# Nanobody substitutions against a DUF1902 protein

The target is a DUF1902 domain-containing protein from Burkholderiales.

Target sequence: MTDGDDDDDGDVAHADDSVPDIIESPLSQQVTRHGVTVRIEIYGDSHDRWILEVVDAENASHVWEEHFETDQQALDEALRALDEEPLEFFGRITQQPLN

Starting nanobody, numbered sequentially along the chain: EVQLVESGGGLVQPGGSLRLSCAASGFFLDDYDGIHWVRRAPGKGEELVARLIIRFGITYYADSVKGRFTISADISKNTAYLQMNSLRVEDTAVYYCARATLRHFPRYLVWEQEHWGQGTLVTVSS

Backbone model:
Amino acid sequence: MTDGDDDDDGDVAHADDSVPDIIESPLSQQVTRHGVTVRIEIYGDSHDRWILEVVDAENASHVWEEHFETDQQALDEALRALDEEPLEFFGRITQQPLN
Amino acid sequence: EVQLVESGGGLVQPGGSLRLSCAASGFFLDDYDGIHWVRRAPGKGEELVARLIIRFGITYYADSVKGRFTISADISKNTAYLQMNSLRVEDTAVYYCARATLRHFPRYLVWEQEHWGQGTLVTVSS
């Protein structure tokens, strides 16, 4: 089979990325409340700074503009946000039940 | 009209490879966009397979596909791709791409899926 296609122009995901070592924290985890699951994803960059992302059940990615000094700080912020902004992350099903 | 059209699906043996394409029309991909690949297998719900947030270069892969699948985008061709290697029977599904667009919030940036393609069927059969 001959690969005649020229598809390796590398616009987005190329091997020599400016952040070559993205480290996924072992603190990355799922949180389920009232049957709705969100994913907390914590990434370290090559400068020992941590990026927090929370992905809700509809696959919306929430990426904090703040970088954190530790992965634990990122996790703490994620949990705070889940507790304080339940509508944003768990949607209407995290409100008190309505008929 | 904003459209995404998936292609590249088909029948392949276990261990084989396929490259899915997601051609955008009615809008231009730029570095503020996100691309998601999602699959639905018979009797299963929707699974996020891979996601790319172009601005940050952040990729996500489901554990079931890590090391085997690669997401990418070619802005100049207005097309996103999913390279699927070492395919397994359990990868059999309809694969959809979705555009996620950026919204600004006070504390974080949000990429919400706004448009979906019609899907392309991948069948891995031995």
């Amino acid at each position: 089979m001959t690969d005649g296609d020229d598809d390796d122009d590398g616009d987005v995901a190329h091997a020599d990325d400016s952040v070559p070592d993205i480290i996924e924290s072992p603190l990355s985890q799922q949180v389920t409340r009232h049957g709705v699951t969100v994913r907390i994803e914590i990434y370290g960059d090559s400068h020992d700074r941590w990026i927090l992302e929370v992905v809700d059940a509809e696959n919306a990615s929430h990426v904090w503009e703040e970088h954190f000094e530790t992965d634990q700080q990122a996790l703490d912020e994620a949990l705070r946000a889940l507790d304080e902004e339940p509508l944003e992350f768990f949607g209407r099903i995290t409100q008190q039940p309505l008929n | 009209e904003v459209q995404l059209v998936e292609s590249g699906g088909g029948l392949v043996q276990p261990g084989g490879s396929l490259r899915l394409s997601c051609a955008a029309s009615g809008f231009f991909l730029d570095d503020y966009d996100g691309i998601h690949w999602v699959r639905r297998a018979p009797g299963k719900g929707e699974e996020l397979v891979a996601r790319l947030i172009i601005r940050f270069g952040i990729t996500y892969y489901a554990d079931s596909v890590k090391g085997r699948f690669t997401i990418s985008a070619d802005i100049s061709k207005n097309t996103a791709y999913l390279q699927m290697n070492s395919l397994r029977v359990e990868d059999t599904a309809v694969y959809y791409c979705a555009r996620a667009t950026l919204r600004h919030f006070p504390r974080y940036l949000v990429w919400e899926q706004e448009h979906w393609g019609q899907g392309t069927l991948v069948t891995v059969s031995s």

All structures and outcomes here are computed predictions, and none has been checked by experiment.

## CDR2 and CDR3 against the target's strands

Q: Is I53F harmful or helpful to the starting nanobody?

A: Very harmful to predicted binding, so the start remains the incumbent, the best design so far. I53 in CDR2 only grazes target E53, S61 and V63, yet with phenylalanine there the binder cannot be placed reliably. The larger, rigid ring may not fit.

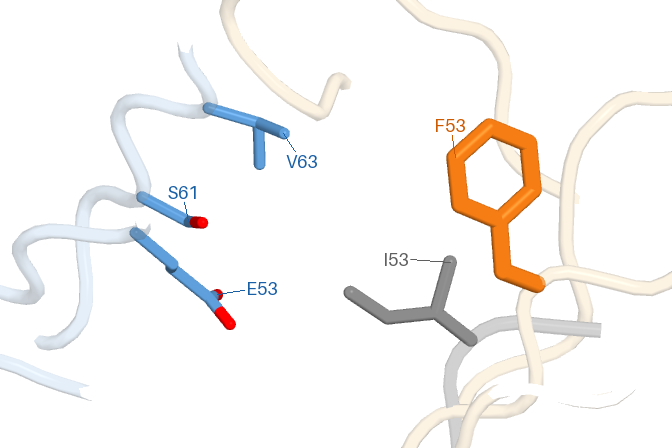
I53F beside target E53, S61 and V63, with the old side chain gray, the new one orange and target residues blue. These views use one predicted model apiece and draw its polar contacts as dashes; the text goes by what most predictions agree on, which may be fewer bonds.

Q: What verdict would you give I58D/Y108F?

A: Strongly unfavourable; predicted binding falls sharply and the pose becomes uncertain. Binder I58 lies against target Y43 and I51, a hydrophobic patch that probably suits aspartate poorly. Binder Y108 hydrogen-bonds to target E85, and phenylalanine lacks its hydroxyl. Either substitution could be responsible.

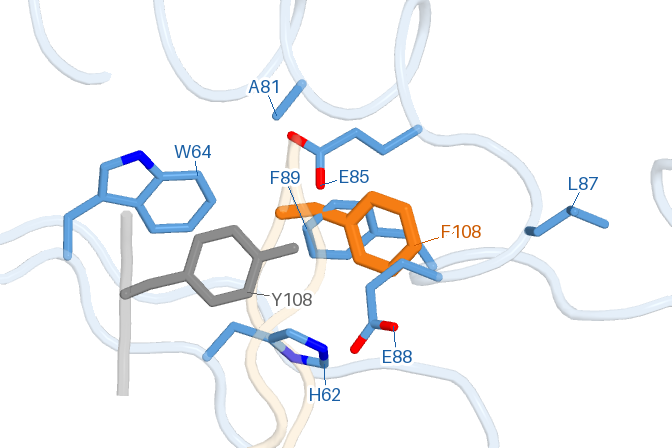
Y108F laid onto the earlier pose, near target H62, W64, E85 and F89.

Q: How's binding affected by V110Y/E112L?

A: Negatively, in the prediction, and no clear binding mode remains. In CDR3, V110 rests on target H62, while E112 touches target A60 near the like-charged target E88. Leucine should remove that repulsion, but tyrosine's bulk or the leucine itself may cost more.

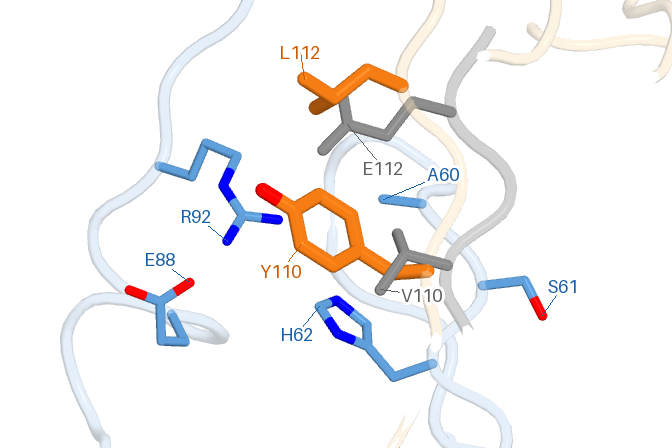
V110Y/E112L with target A60, H62 and E88.

Q: Does I58L/T59Q harm or help?

A: Neither, apparently; predicted binding is about level, and the incumbent stays. The pose shifts, and L58 meets target V63 where I58 meets target Y43 and I51, perhaps an even hydrophobic trade. Binder position 59 only brushes target Y43 with either side chain.

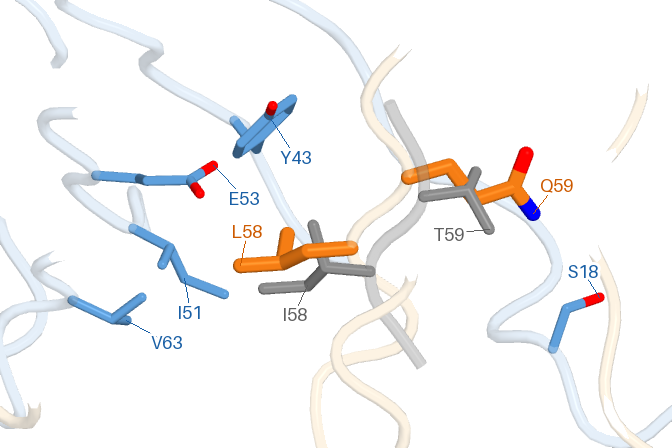
I58L/T59Q with target Y43, I51 and V63.

Q: What is the verdict on I54D/W111I?

A: Neutral; modelled binding is flat, and neither substitution is kept. Binder position 54 makes no lasting contact either way. I111 retains W111's backbone hydrogen bond to target S61, but leans on that serine instead of target V63. As the pose shifts, binder R103 gains a salt bridge to target E88 and Y108 settles against target E85. These gains may offset I58 leaving target Y43 and I51, and binder Y60 leaving target E41.

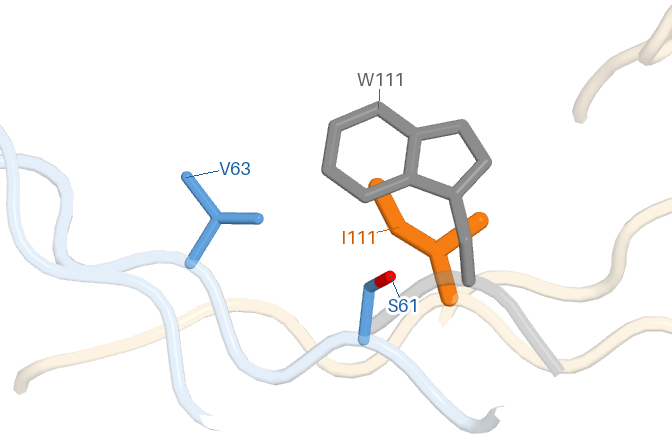
W111I with target S61 and V63.

## Around the CDR3 loop

Q: How does G57H/L109H affect binding?

A: Negatively, by prediction, leaving the binder's placement unresolved. Binder L109 pairs its backbone with target V63 and lies against target E65. Binder G57 has no stable contact, though glycine may permit a turn that histidine strains. The two effects cannot be separated.

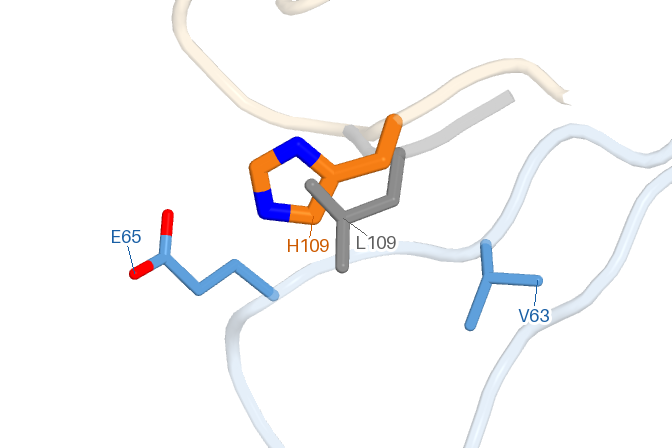
L109H with target V63 and E65.

Q: Is Y108H harmful or helpful?

A: Harmful, apparently; computed binding weakens, with no dependable pose. Y108 nestles among target H62, W64 and F89 while hydrogen-bonding to target E85. The smaller, more polar histidine probably cannot both fill this aromatic site and reach the glutamate.

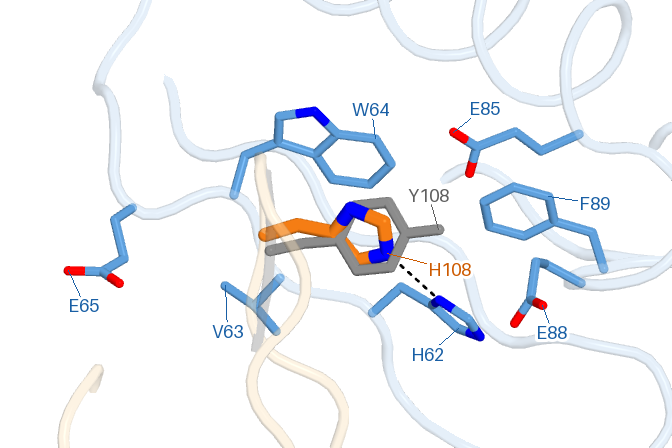
Y108H with target H62, W64, E85 and F89.

Q: How would you judge W111Q/E112V?

A: Unfavourable; expected binding goes down and the docking is unclear. W111 covers target V63, and E112 touches target A60. Since isoleucine is tolerated at 111 in I54D/W111I, glutamine may be too polar. However, both mutants so far that make 112 hydrophobic also lose ground.

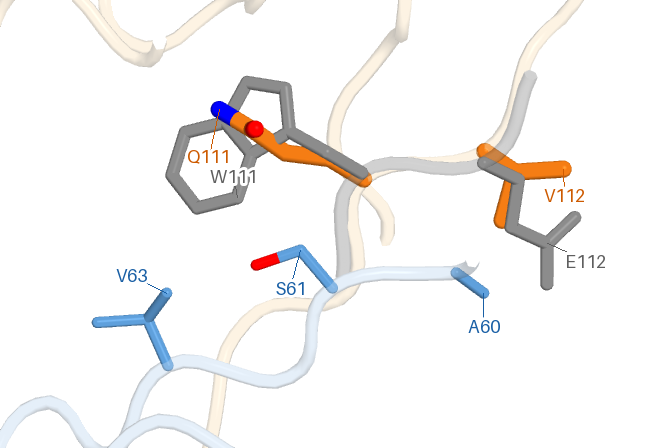
W111Q/E112V with target A60, S61 and V63.

Q: What does F105L/R107G do to binding?

A: It lowers predicted binding, and no convincing complex emerges. Binder F105 only skims target E65 and E88, whereas R107 forms a salt bridge with E77 on a target helix, despite target R80 nearby. Glycine gives up that charge pair and may loosen the loop, although F105L could contribute.

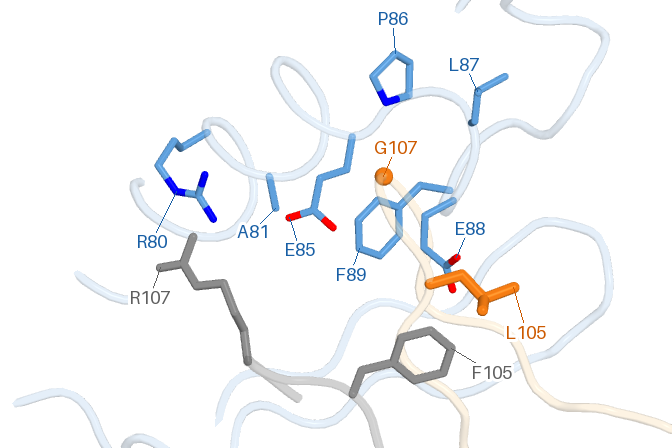
F105L/R107G laid onto the earlier pose, near target R80, E85, E88 and F89.

Q: Does I53L/R107G hurt or help?

A: It appears to hurt, with weaker modelled binding and a doubtful pose. The arginine that pairs with target E77 is again removed, while leucine reshapes a side chain lightly touching target E53, S61 and V63. Suspicion falls on R107G, but it is not tested alone.

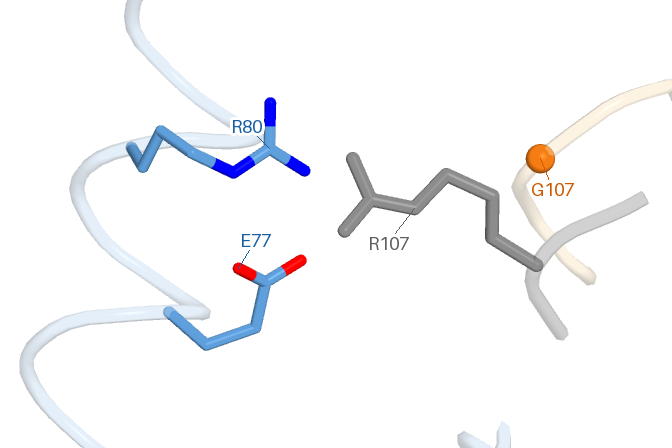
R107G laid onto the earlier pose, near target E77 and R80.

Q: What verdict does L109Y earn?

A: Neutral; predicted binding holds, and the incumbent keeps leucine. Tyrosine preserves the backbone bond to target V63 and the contact with target E65, adding a hydrogen bond to the latter. The pose shifts and binder I58 loses target I51, which may cancel the gain.

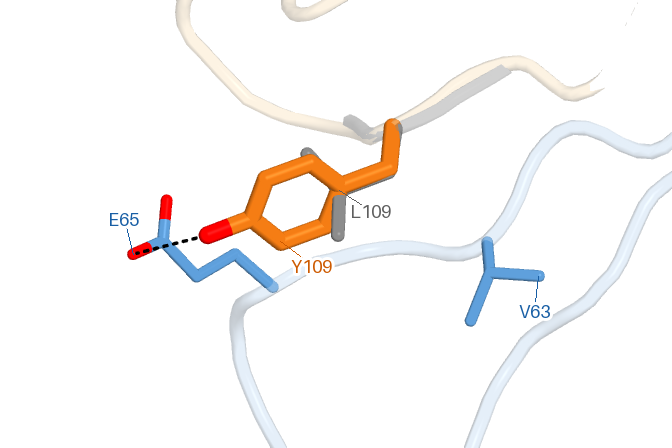
L109Y with target V63 and E65.

Q: How's binding affected by R51L/V110I?

A: Negatively, as computed, and the binder finds no settled position. Binder R51 forms a salt bridge with target E53, which leucine would leave without that polar partner. Isoleucine also adds bulk against target H62, so the cause is ambiguous.

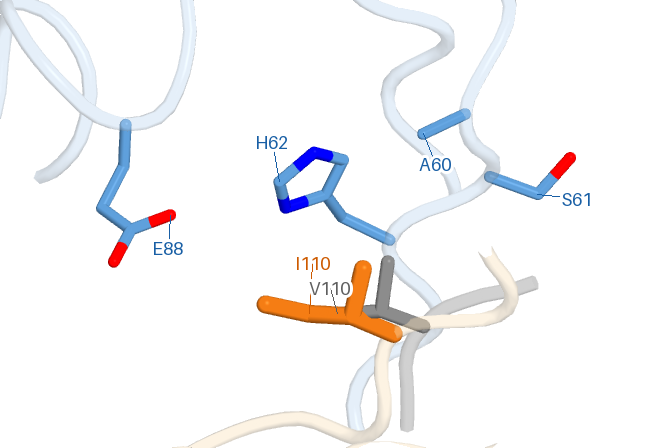
V110I with target A60, S61, H62 and E88.

Q: Is Y108E/L109H harmful or helpful?

A: Harmful, the prediction suggests, with the new contacts uncertain. Glutamate removes the ring lying against target H62, W64 and F89, and would put negative charge near target E85. Histidine at 109, beside target V63 and E65, may add to the cost.

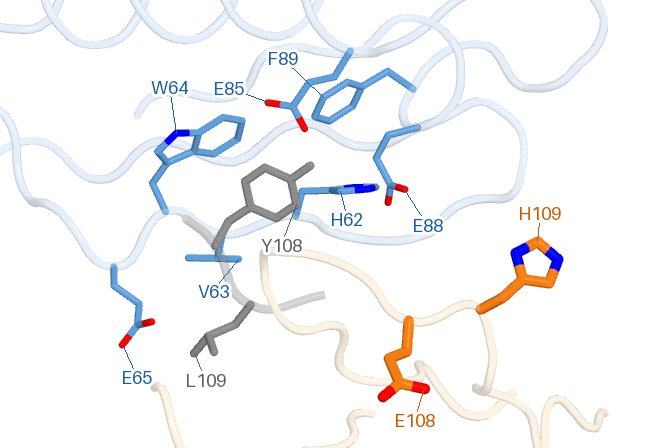
Y108E/L109H laid onto the earlier pose, near target V63, W64, E65 and E85.

Q: What is the verdict on F105Y/Y108H?

A: Unfavourable; modelled binding drops and the pose is unreliable. Y108H alone already does harm, presumably by fitting poorly against target W64 and F89. Adding a hydroxyl at binder position 105, on the fringe of the interface, does not rescue it.

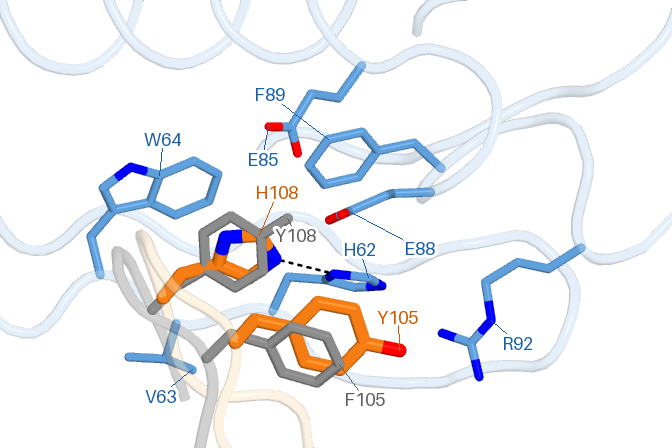
F105Y/Y108H with target H62, W64, E85, E88 and F89.

Q: How does binding respond to F56W/Y108H?

A: Negatively, in the model, again without a trustworthy placement. F56 in CDR2 sits against target V63. Tryptophan offers more surface but does not make up for Y108H, and its own effect is unknown.

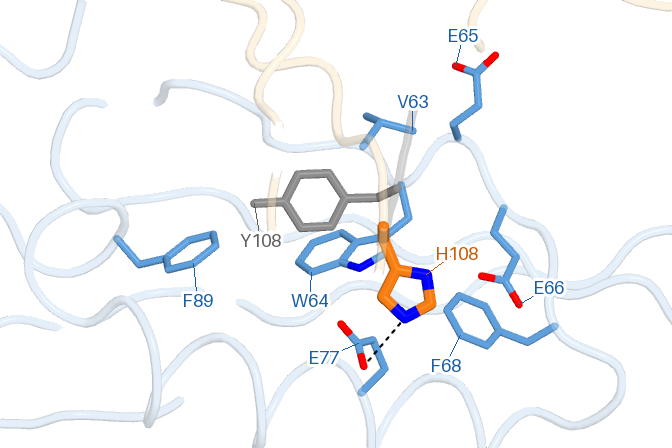
Y108H with target V63, W64, E65 and F89.

## CDR2 and the rim of the interface

Q: Is R51H harmful or helpful?

A: Very helpful, apparently; predicted binding rises greatly, and this mutant becomes the incumbent. The salt bridge to target E53 gives way to a hydrogen bond. The pose shifts, bringing Y108 against target E85 and taking binder I58 off target Y43 and I51. The compact histidine may let the binder seat better while still offering the glutamate a polar partner, which leucine cannot do.

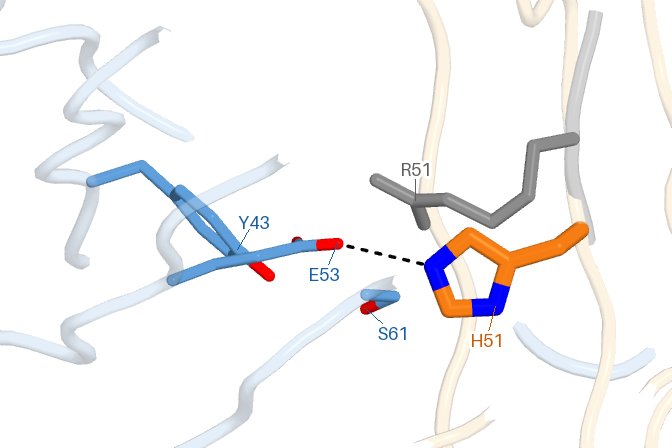
R51H with target Y43, E53 and S61.

Q: What verdict would you give D31K/I54R, added to R51H?

A: Favourable; predicted binding goes up, and both join the incumbent. Position 31 in CDR1 has no persistent contact before or after, while R54 just reaches target D17. In the shifted pose, binder F56 gains contact with target V63 and E65, and I58 regains target Y43. Extra positive charge plausibly suits this acidic target, but neither substitution can be credited alone.

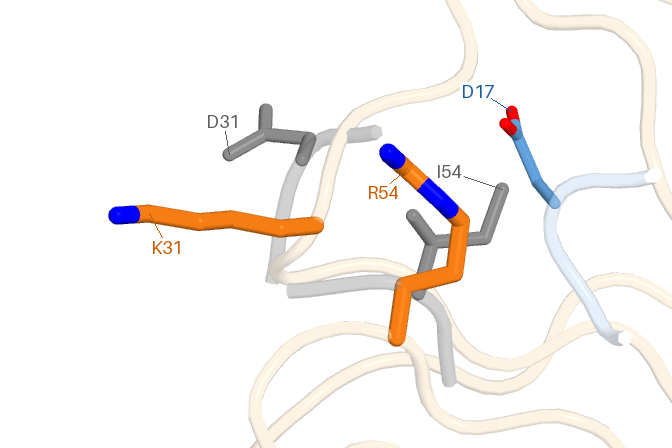
D31K/I54R with target D17, the old binder laid onto the new pose.

Q: How's binding affected by R55L/F105G?

A: Positively, by prediction, and the pair is carried forward. Binder position 55 holds no steady contact as either residue, and G105 gives up phenylalanine's faint touch on target E65 and E88. The pose moves, and Y108 picks up target V63. Shedding the ring might let CDR3 settle, but the substituted residues' own contacts do not explain the gain.

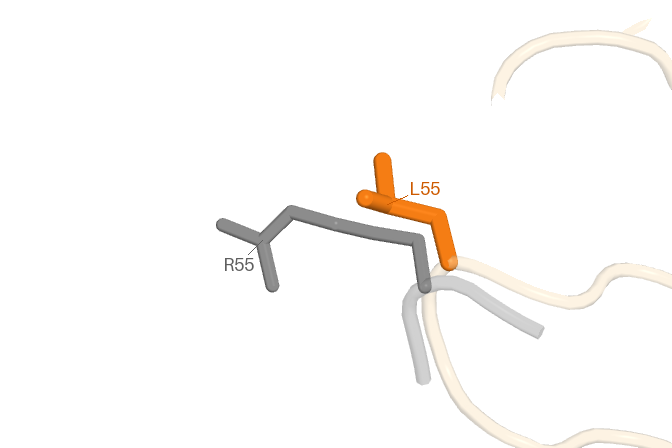
R55L, with no target residue close enough to be drawn.

Q: Does T59L harm or help?

A: Neither, apparently; expected binding is much the same, so threonine stays. Binder T59 brushes target A15, D16 and Y43, and leucine brushes only Y43. Such marginal contacts probably matter little.

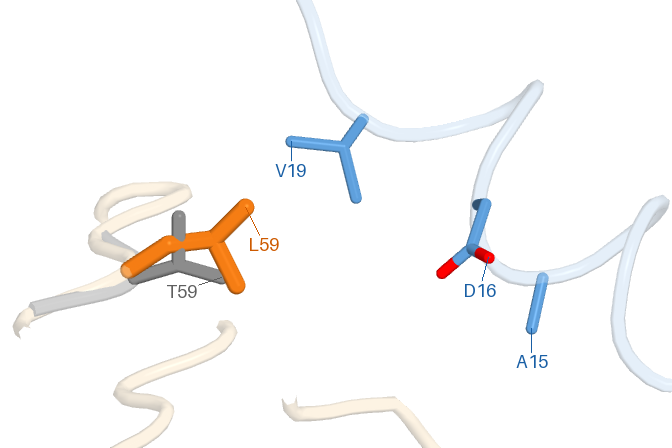
T59L with target A15, D16 and V19.

## What the target wants from a binder

The best design overall carries D31K/R51H/I54R/R55L/F105G. It is predicted to bind far better than the start, with a confidently modelled interface.

Its sequence: EVQLVESGGGLVQPGGSLRLSCAASGFFLDKYDGIHWVRRAPGKGEELVAHLIRLFGITYYADSVKGRFTISADISKNTAYLQMNSLRVEDTAVYYCARATLRHGPRYLVWEQEHWGQGTLVTVSS

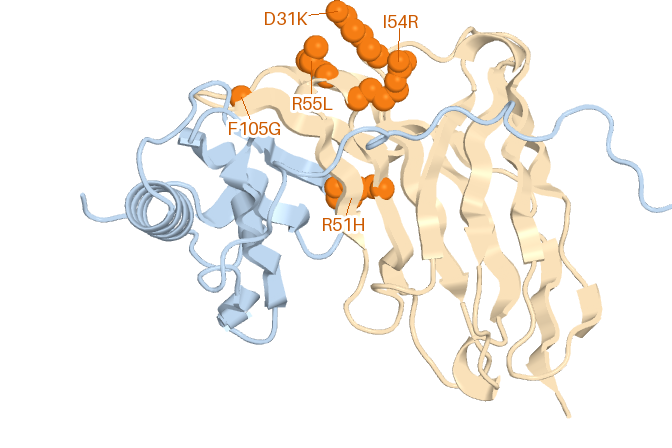
The final complex, with the target pale blue, the binder pale orange and side chains that differ from the start as orange spheres.

The predictions favour a CDR3 that runs along the target's strand, with the backbones of R107, L109 and W111 bonded to target E65, V63 and S61 respectively. Tyrosine is preferred at 108, where its ring meets target H62, W64 and F89 and it hydrogen-bonds to target E85. Arginines pair with the surrounding acids: R107 with target E66 and E77, and R103 with target E88. Position 109 accepts leucine or tyrosine, 111 seems to accept another hydrophobic residue, and valine at 110 suits target H62.

In CDR2, the clearest predicted gain comes from a compact hydrogen-bonding partner for target E53, histidine at 51. Hydrophobic F56 and I58 cover target V63, with I58 also reaching target Y43, and binder Y60 rests on target E41. From the framework, E46 and L48 meet target N59, and K66 pairs with target E24. At the rim, the predictions favour K31 together with R54, and L55 together with G105.

They argue against phenylalanine at binder position 53 and histidine at 108. Less certainly, because the evidence comes from paired substitutions, they also disfavour other replacements of Y108, leucine at 51, aspartate at 58, glycine at 107, histidine at 109, larger residues at 110, glutamine at 111 and hydrophobic residues at 112.